Designing a minibinder against an HPr family phosphocarrier

Target, an HPr family phosphocarrier from Oscillospiraceae: MLSTLRVMGGGEMVSEEVTVLNLLGLHARPIAKLVKTLSGSGDSVSLWKGDHSADAKDIYQIMMLDAKCGDQLKVCVDGPDESKTLETVVELFRAKFNET

Starting design, a 90-residue minibinder: SREEDEEILRRLRGIPKATKLLRRMFEIAAAIKTPAEARANQAEIARLASEFQRELLEGPFDLSTEEGEDFVSTVLDKVFGPLRKELAKQ

Predicted starting complex, target first:
Amino acid sequence: MLSTLRVMGGGEMVSEEVTVLNLLGLHARPIAKLVKTLSGSGDSVSLWKGDHSADAKDIYQIMMLDAKCGDQLKVCVDGPDESKTLETVVELFRAKFNET
Amino acid sequence: SREEDEEILRRLRGIPKATKLLRRMFEIAAAIKTPAEARANQAEIARLASEFQRELLEGPFDLSTEEGEDFVSTVLDKVFGPLRKELAKQ
């Protein structure tokens, strides 16, 4: 039973807050990893820093968030594998994109 | 500098579409000297960046190597550094 999920815009979506934990923040290397990881997914994935949003499959948009170590972001995923995709993204943030 | 640009472009040999897109982005980035110029060029550089990204991800370029990640970092700093710097001056 998924009574805690909200239907928005006519479909299911999931979200979770993450914190940028790697010291250099969302610089080019983590951005490349995120986009590469998501490039094979059919899900819609967005990152939100306050009111500023980015398509998580678009290097330019992610870079313009200017997310630094310590920043809190909201990850939103909508699609056929949304729960799995969300967990994958959250784990990248938890693992600090495999950097300090 | 033009020398740095050509060095970076050489690393794209065998991907002519990506080379053309990056060369255009270098030209736009070099022209950005004020916040107004940054705002005026945002849409075009965003479009070019999206196409460049597609060419890299769909082509033979290997982002999983340290060299691939370093290349992307160098390109992002050179193309988008001036844009971000000028947009932050508000």

The site on the target includes a hydrophobic patch formed by Ala28, Ile59, Tyr60, Met63 and Met64, bordered by charged residues such as Arg29, Lys36, Asp58 and Asp66. The binder meets it with helices 3 and 4. All structures and binding effects described here come from computation, and none has been measured in a laboratory. Each trial mutates the parent, meaning the best design so far, and is compared with it.

Trial 1 combines R84E and L87Q, and predicted affinity is far lower. In the parent, Arg84 on helix 4 lies against the target's Met63 and Met64 and forms a salt bridge with its Asp66, while Leu87 grazes Met64. The variant cannot be placed reliably on the target. Glutamate would face Asp66 with a like charge, a plausible cause, although the two mutations are not separated.

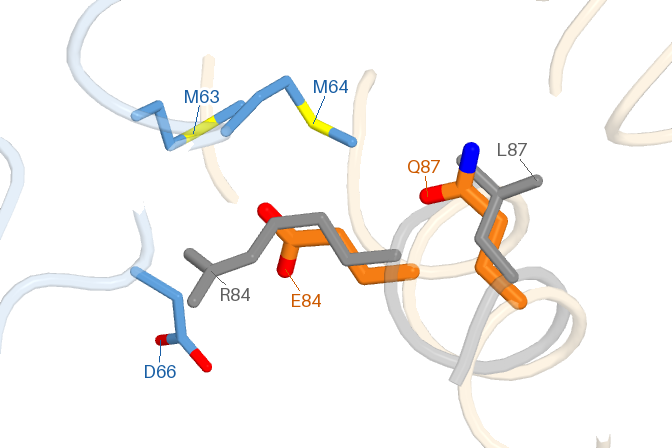
R84E and L87Q overlaid on the parent's pose near Met63, Met64 and Asp66, with old side chains gray, new ones orange and target residues blue. The close-ups each come from a single predicted structure, whose polar contacts are dashed; the discussion ignores those that don't recur across predictions.

Trial 2, L76N with F80M, gives far lower predicted affinity. On helix 4, the parent's Leu76 rests on the target's Ala28, Ile59 and Met63, and Phe80 on its Tyr60 and Met63. No dependable binding mode remains. A polar amide and a flexible chain probably cover this oily patch less well than leucine and an aromatic ring.

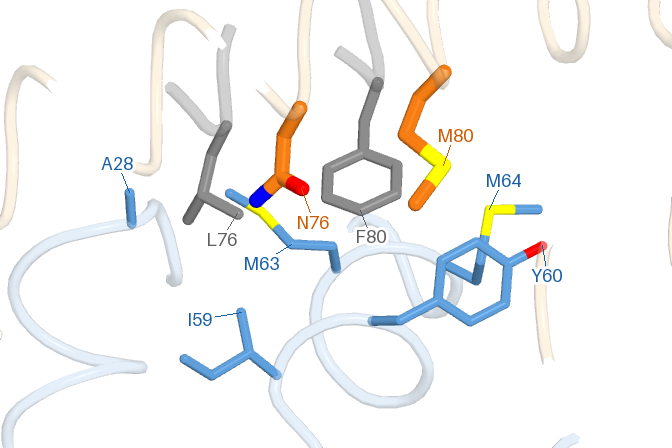
L76N and F80M with the target's Ala28, Ile59, Tyr60, Met63 and Met64.

In trial 3, Q53R alone makes predicted affinity far lower. The parent's Gln53, on helix 3, hydrogen-bonds to the target backbone at Lys57 and Ile59 and leans on Ile59. The variant's placement is uncertain. Glutamine's amide can both donate and accept hydrogen bonds, whereas the longer arginine side chain only donates, which may explain the mismatch.

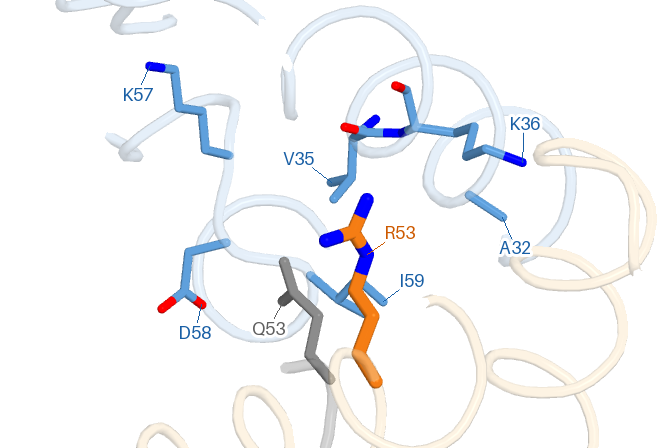
Q53R overlaid on the parent's pose, near the target's Val35, Lys57, Asp58 and Ile59.

Trial 4 tests E69D, and predicted affinity is about the same. The parent's Glu69, on helix 4, forms a salt bridge with the target's Arg29. The shorter aspartate makes no lasting contact, and the binder's Leu76 also leaves the target's Met63. This bridge appears dispensable, perhaps because water competes for it. The parent stays.

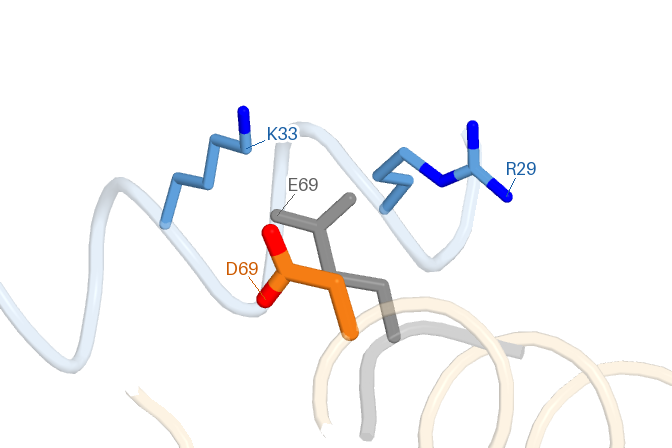
E69D with the target's Arg29 and Lys33.

With Q53L in trial 5, predicted affinity is far lower. Leucine could in principle rest on the target's Ile59, but it cannot make glutamine's hydrogen bonds to the backbone, and the complex is no longer well defined. Together with trial 3, this suggests that the position needs the amide's particular reach and bonding pattern.

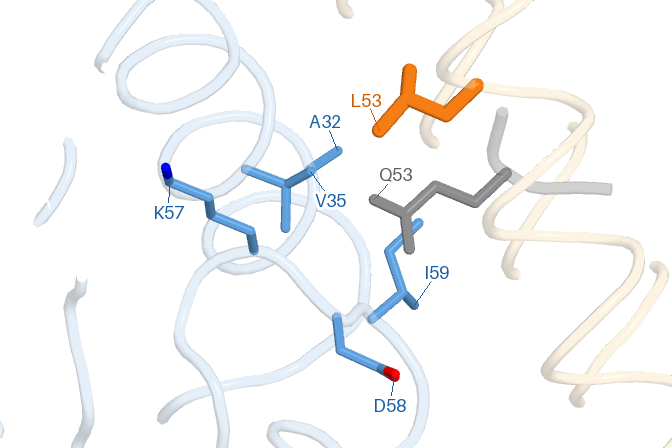
Q53L with the target's Val35, Lys57, Asp58 and Ile59.

Trial 6 pairs S50Y with F61P and leaves predicted affinity essentially unchanged. Tyr50 on helix 3 only brushes the target's Asp58, as serine does, and binder loop position 61 stays clear of the target. The binder's Leu76 and Arg84 lose contact with the target's Met63 at no evident cost. Neither mutation is kept.

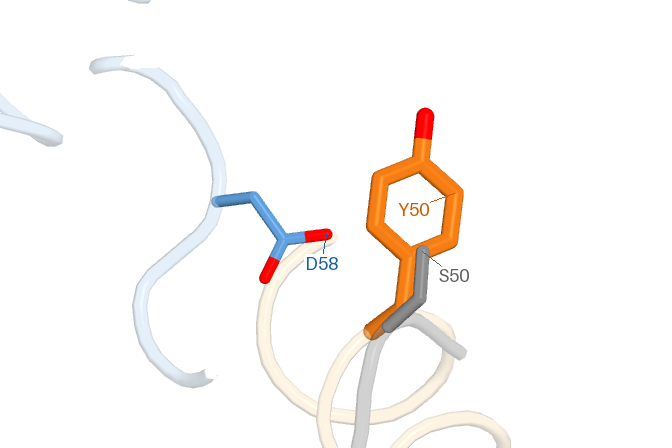
S50Y beside the target's Asp58.

Trial 7 introduces S50D and Q53L, and predicted affinity is far lower. The variant finds no convincing position on the target. Aspartate would put a negative charge near the target's Asp58, but Q53L is enough by itself to cause a loss this large, so we learn little about position 50.

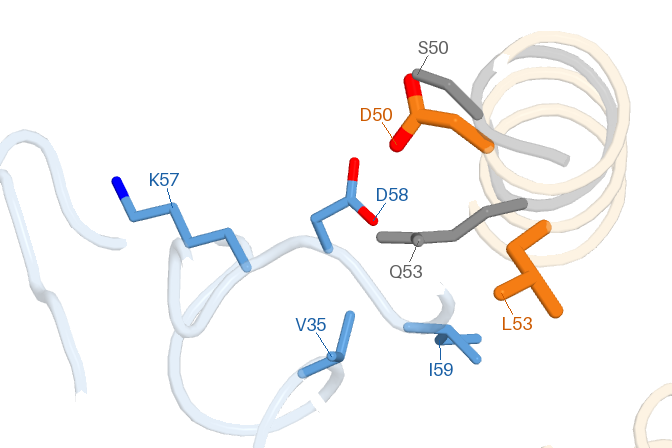
Q53L and S50D overlaid on the parent's pose, with the target's Val35, Lys57, Asp58 and Ile59.

For A49E, in trial 8, predicted affinity is lower. The parent's Ala49 on helix 3 sits against the target's Tyr60, and with glutamate the binding mode becomes doubtful. A larger, charged side chain probably fits poorly where the helix comes so close to the ring.

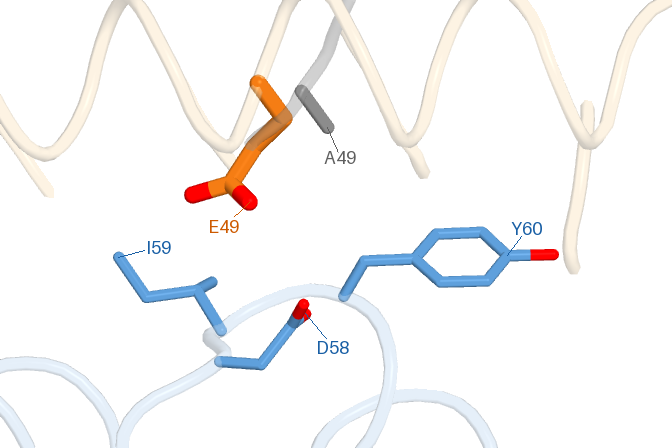
A49E with the target's Asp58, Ile59 and Tyr60.

Trial 9 makes A46T and R84K, with lower predicted affinity and an unreliable placement. Ala46 on helix 3 also touches the target's Tyr60, and branched threonine may crowd it. Lysine keeps the charge at binder position 84 but lacks arginine's flat, multiply hydrogen-bonding head for the target's Asp66. Either mutation could be responsible.

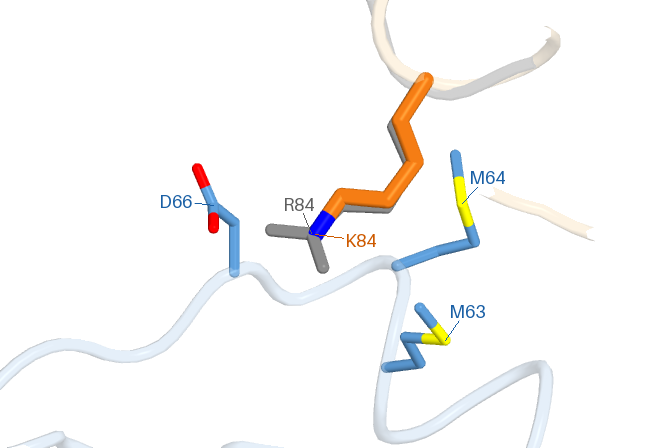
R84K with the target's Met63, Met64 and Asp66.

In trial 10, R13E and K20R leave predicted affinity about level. These binder positions, in a loop and on helix 2, have no persistent target contact before or after. Elsewhere, the binder's Val72 gains contact with the target's Ala32, and its Arg84 slips off the target's Met64. The parent is retained.

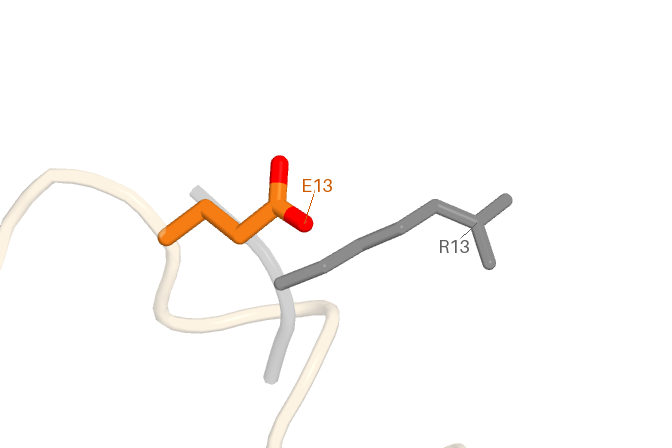
R13E, with no target residue close enough to be drawn.

Trial 11 brings S50R and L56M, and predicted affinity is higher. Where serine hardly reaches the target's Asp58, Arg50 lies against it and forms a salt bridge. Met56, also on helix 3, meets the target's Ile59, which leucine does not steadily touch. The binder's Leu57 and Leu63 gain contact with the target's Lys36, while its Leu76 leaves Met63. A complementary charge and a longer nonpolar chain could both help, and their shares are unknown. This variant becomes the parent.

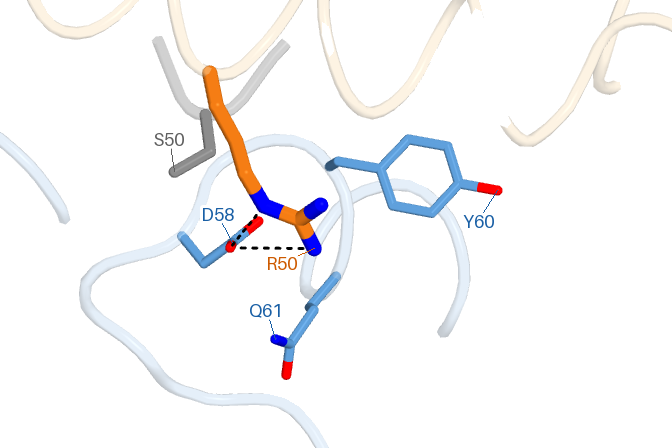
S50R with the target's Asp58, Tyr60 and Gln61.

Under R50Y and L57W, in trial 12, predicted affinity is lower. Tyr50 gives up the salt bridge and only skims the target's Asp58. On the same helix, Leu57 contacts the target's Lys36 and Ser39, whereas tryptophan meets Val35 and Lys36. The missing charge pair is a likely cost, though the bulky ring may contribute.

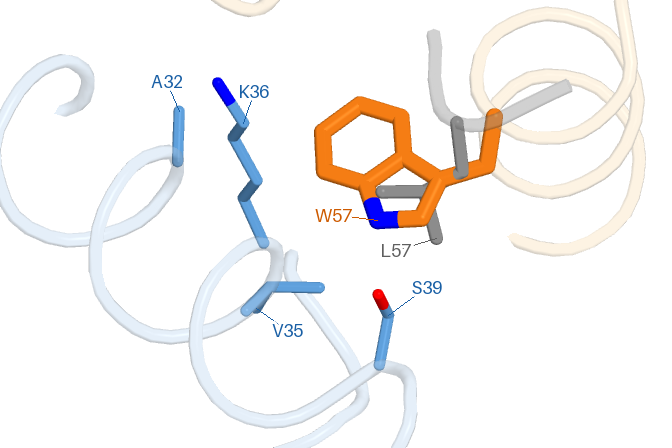
L57W with the target's Ala32, Val35, Lys36 and Ser39.

Trial 13 combines A49E with L63F, and predicted affinity is again lower. The binder's Ala49 grazes the target's Tyr60 in this parent, while glutamate lies against the hydrophobic Ile59. Binder loop residue 63 touches the target's Lys36 as either leucine or phenylalanine, and Arg50 gains a bridge to the target's Asp55. The loss agrees with trial 8, though L63F may share in it.

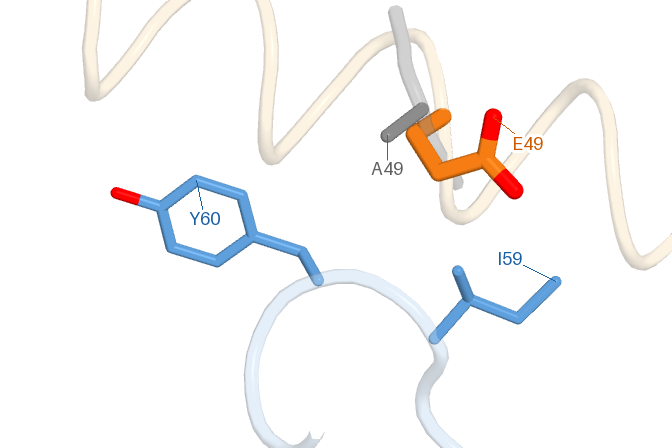
A49E with the target's Ile59 and Tyr60.

D77F and L87G, both on helix 4, give lower predicted affinity in trial 14. The parent's Asp77 lightly touches the target's His27 and Ala28, and Leu87 its Met64, but neither replacement holds a contact. The binder's Gln42, Gln53 and Leu57 also lose contacts, while Ala49 and Arg50 gain some. Phenylalanine removes a polar partner for histidine, and glycine tends to weaken helices, so either might matter.

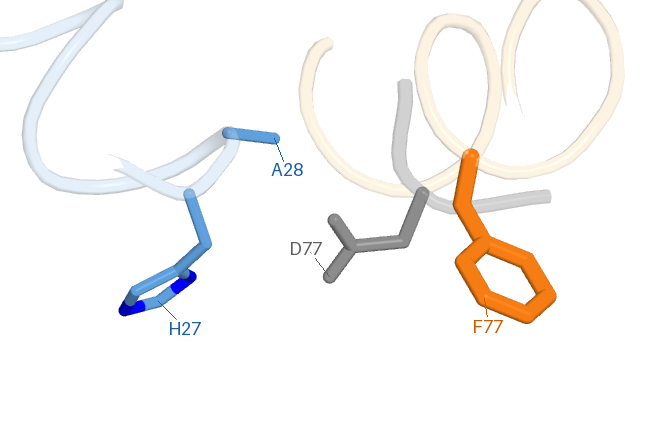
D77F with the target's His27 and Ala28.

Trial 15 tests F80W, and predicted affinity is higher. Like phenylalanine, tryptophan rests on the target's Tyr60 and Met63, and its larger ring may cover them more fully. The binder's Ala49 settles against Tyr60, and its Arg84 gains a hydrogen bond to the Met63 backbone. In exchange, its Gln42, Gln53 and Leu57 lose contacts with the target's Tyr60, Val35 and Lys36, respectively. F80W is carried forward.

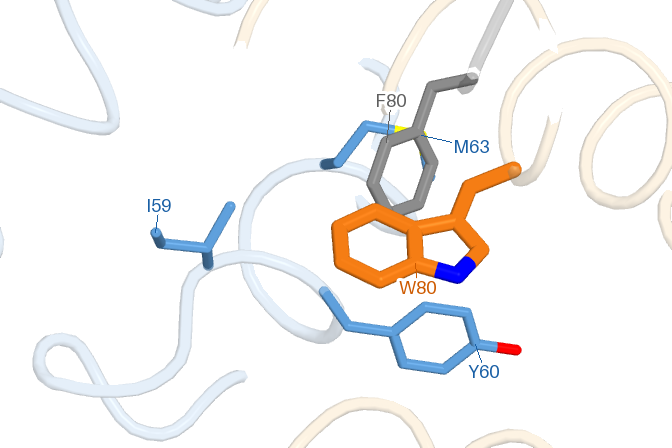
F80W with the target's Ile59, Tyr60 and Met63.

In trial 16, L63F with W80F yields lower predicted affinity. The binder's Phe63 reaches the target's Lys36, which leucine no longer does in this parent, and Phe80 keeps the same partners as tryptophan. Binder residues Gln42, Leu57 and Asp70 gain contacts, but the Ala49 contact and Arg84 hydrogen bond gained in trial 15 disappear. Undoing F80W could account for the loss, leaving the effect of L63F unclear.

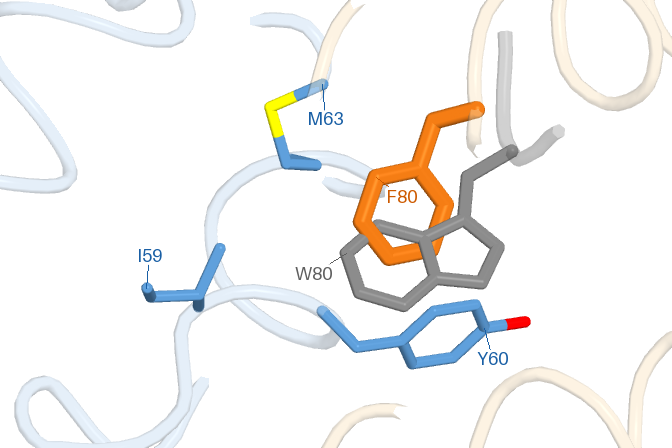
W80F with the target's Ile59, Tyr60 and Met63.

Trial 17 makes A49F and R84Y, and predicted affinity is far lower, with no trustworthy model of the complex. Phenylalanine may be too large for alanine's place beside the target's Tyr60. Tyrosine cannot reproduce the salt bridge from the binder's Arg84 to the target's Asp66. Both explanations fit the earlier trials.

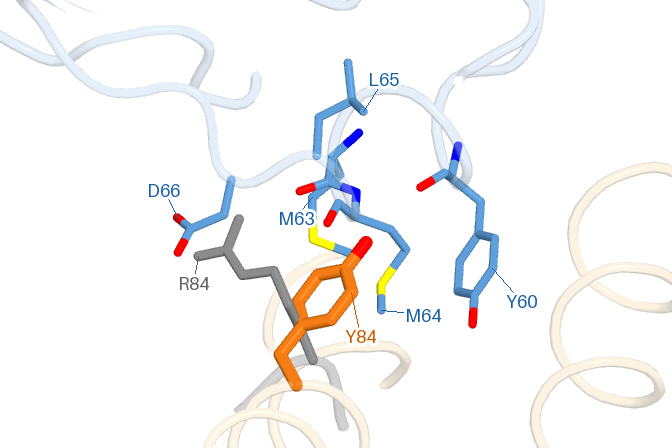
R84Y overlaid on the parent's pose, near the target's Tyr60, Met63, Met64 and Asp66.

With P16S and W80F in trial 18, predicted affinity is far higher. Binder loop position 16 has no stable target contact as proline or serine, yet the binder shifts on the target. Phe80 now reaches the target's Met64 as well as Tyr60 and Met63, Gln53 meets its Val35, and Met56 meets its Lys36 and Ile59. The binder's Ala49 leaves Tyr60, and Arg84 no longer lies against Met63. This variant differs from that of trial 11 only by P16S, which points to serine as the source of the gain. Contacts at position 16 cannot explain it, but removing proline's backbone constraint may let the helices settle differently. This is the new parent.

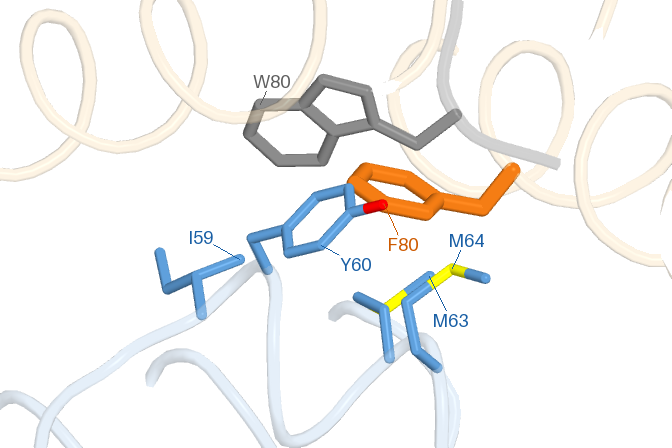
W80F with the target's Ile59, Tyr60, Met63 and Met64.

Trial 19 pairs A49L with L87A, and predicted affinity is far lower. Leu49 presses on the target's Ile59 and Tyr60, where alanine only grazes Tyr60. Binder residue 87 stays in faint contact with the target's Met64. Added contact is evidently no guarantee of improvement: leucine may hold helix 3 away from the target, although L87A could also be costly.

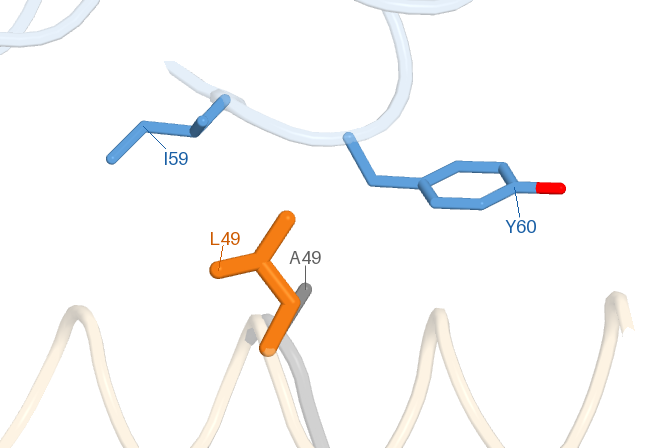
A49L with the target's Ile59 and Tyr60.

The best design overall comes from trial 18. It carries P16S, S50R and L56M, has a confidently modelled interface, and is far higher in predicted affinity than the start.

Final design: SREEDEEILRRLRGISKATKLLRRMFEIAAAIKTPAEARANQAEIARLAREFQREMLEGPFDLSTEEGEDFVSTVLDKVFGPLRKELAKQ

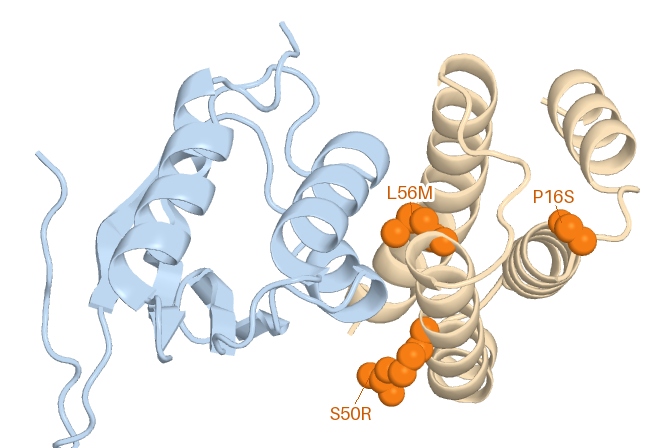
The final complex, with the target pale blue, the binder pale orange and side chains that differ from the start as orange spheres.

The predictions favor nonpolar cover for the target's hydrophobic patch, with the binder's Leu76 on Ala28 and an aromatic ring at position 80 on Tyr60 and Met63. Tryptophan leads there when the binder has Pro16, but the best design pairs Phe80 with Ser16. On helix 3, they favor Gln53 for bonding to the target backbone, Met56 and Leu57 for nonpolar contact around the target's Lys36, and small residues at 46 and 49 near its Tyr60. At the edges, they favor Arg50 and Arg84 facing the target's Asp58 and Asp66, with Asp77 beside its His27, while the bridge from binder position 69 seems optional.

The predictions disfavor replacing Gln53, enlarging Ala49, making Leu76 polar, and giving up Arg84 or Leu87. Of these, only the changes at 53 and A49E are tested alone, so the other cautions are less certain.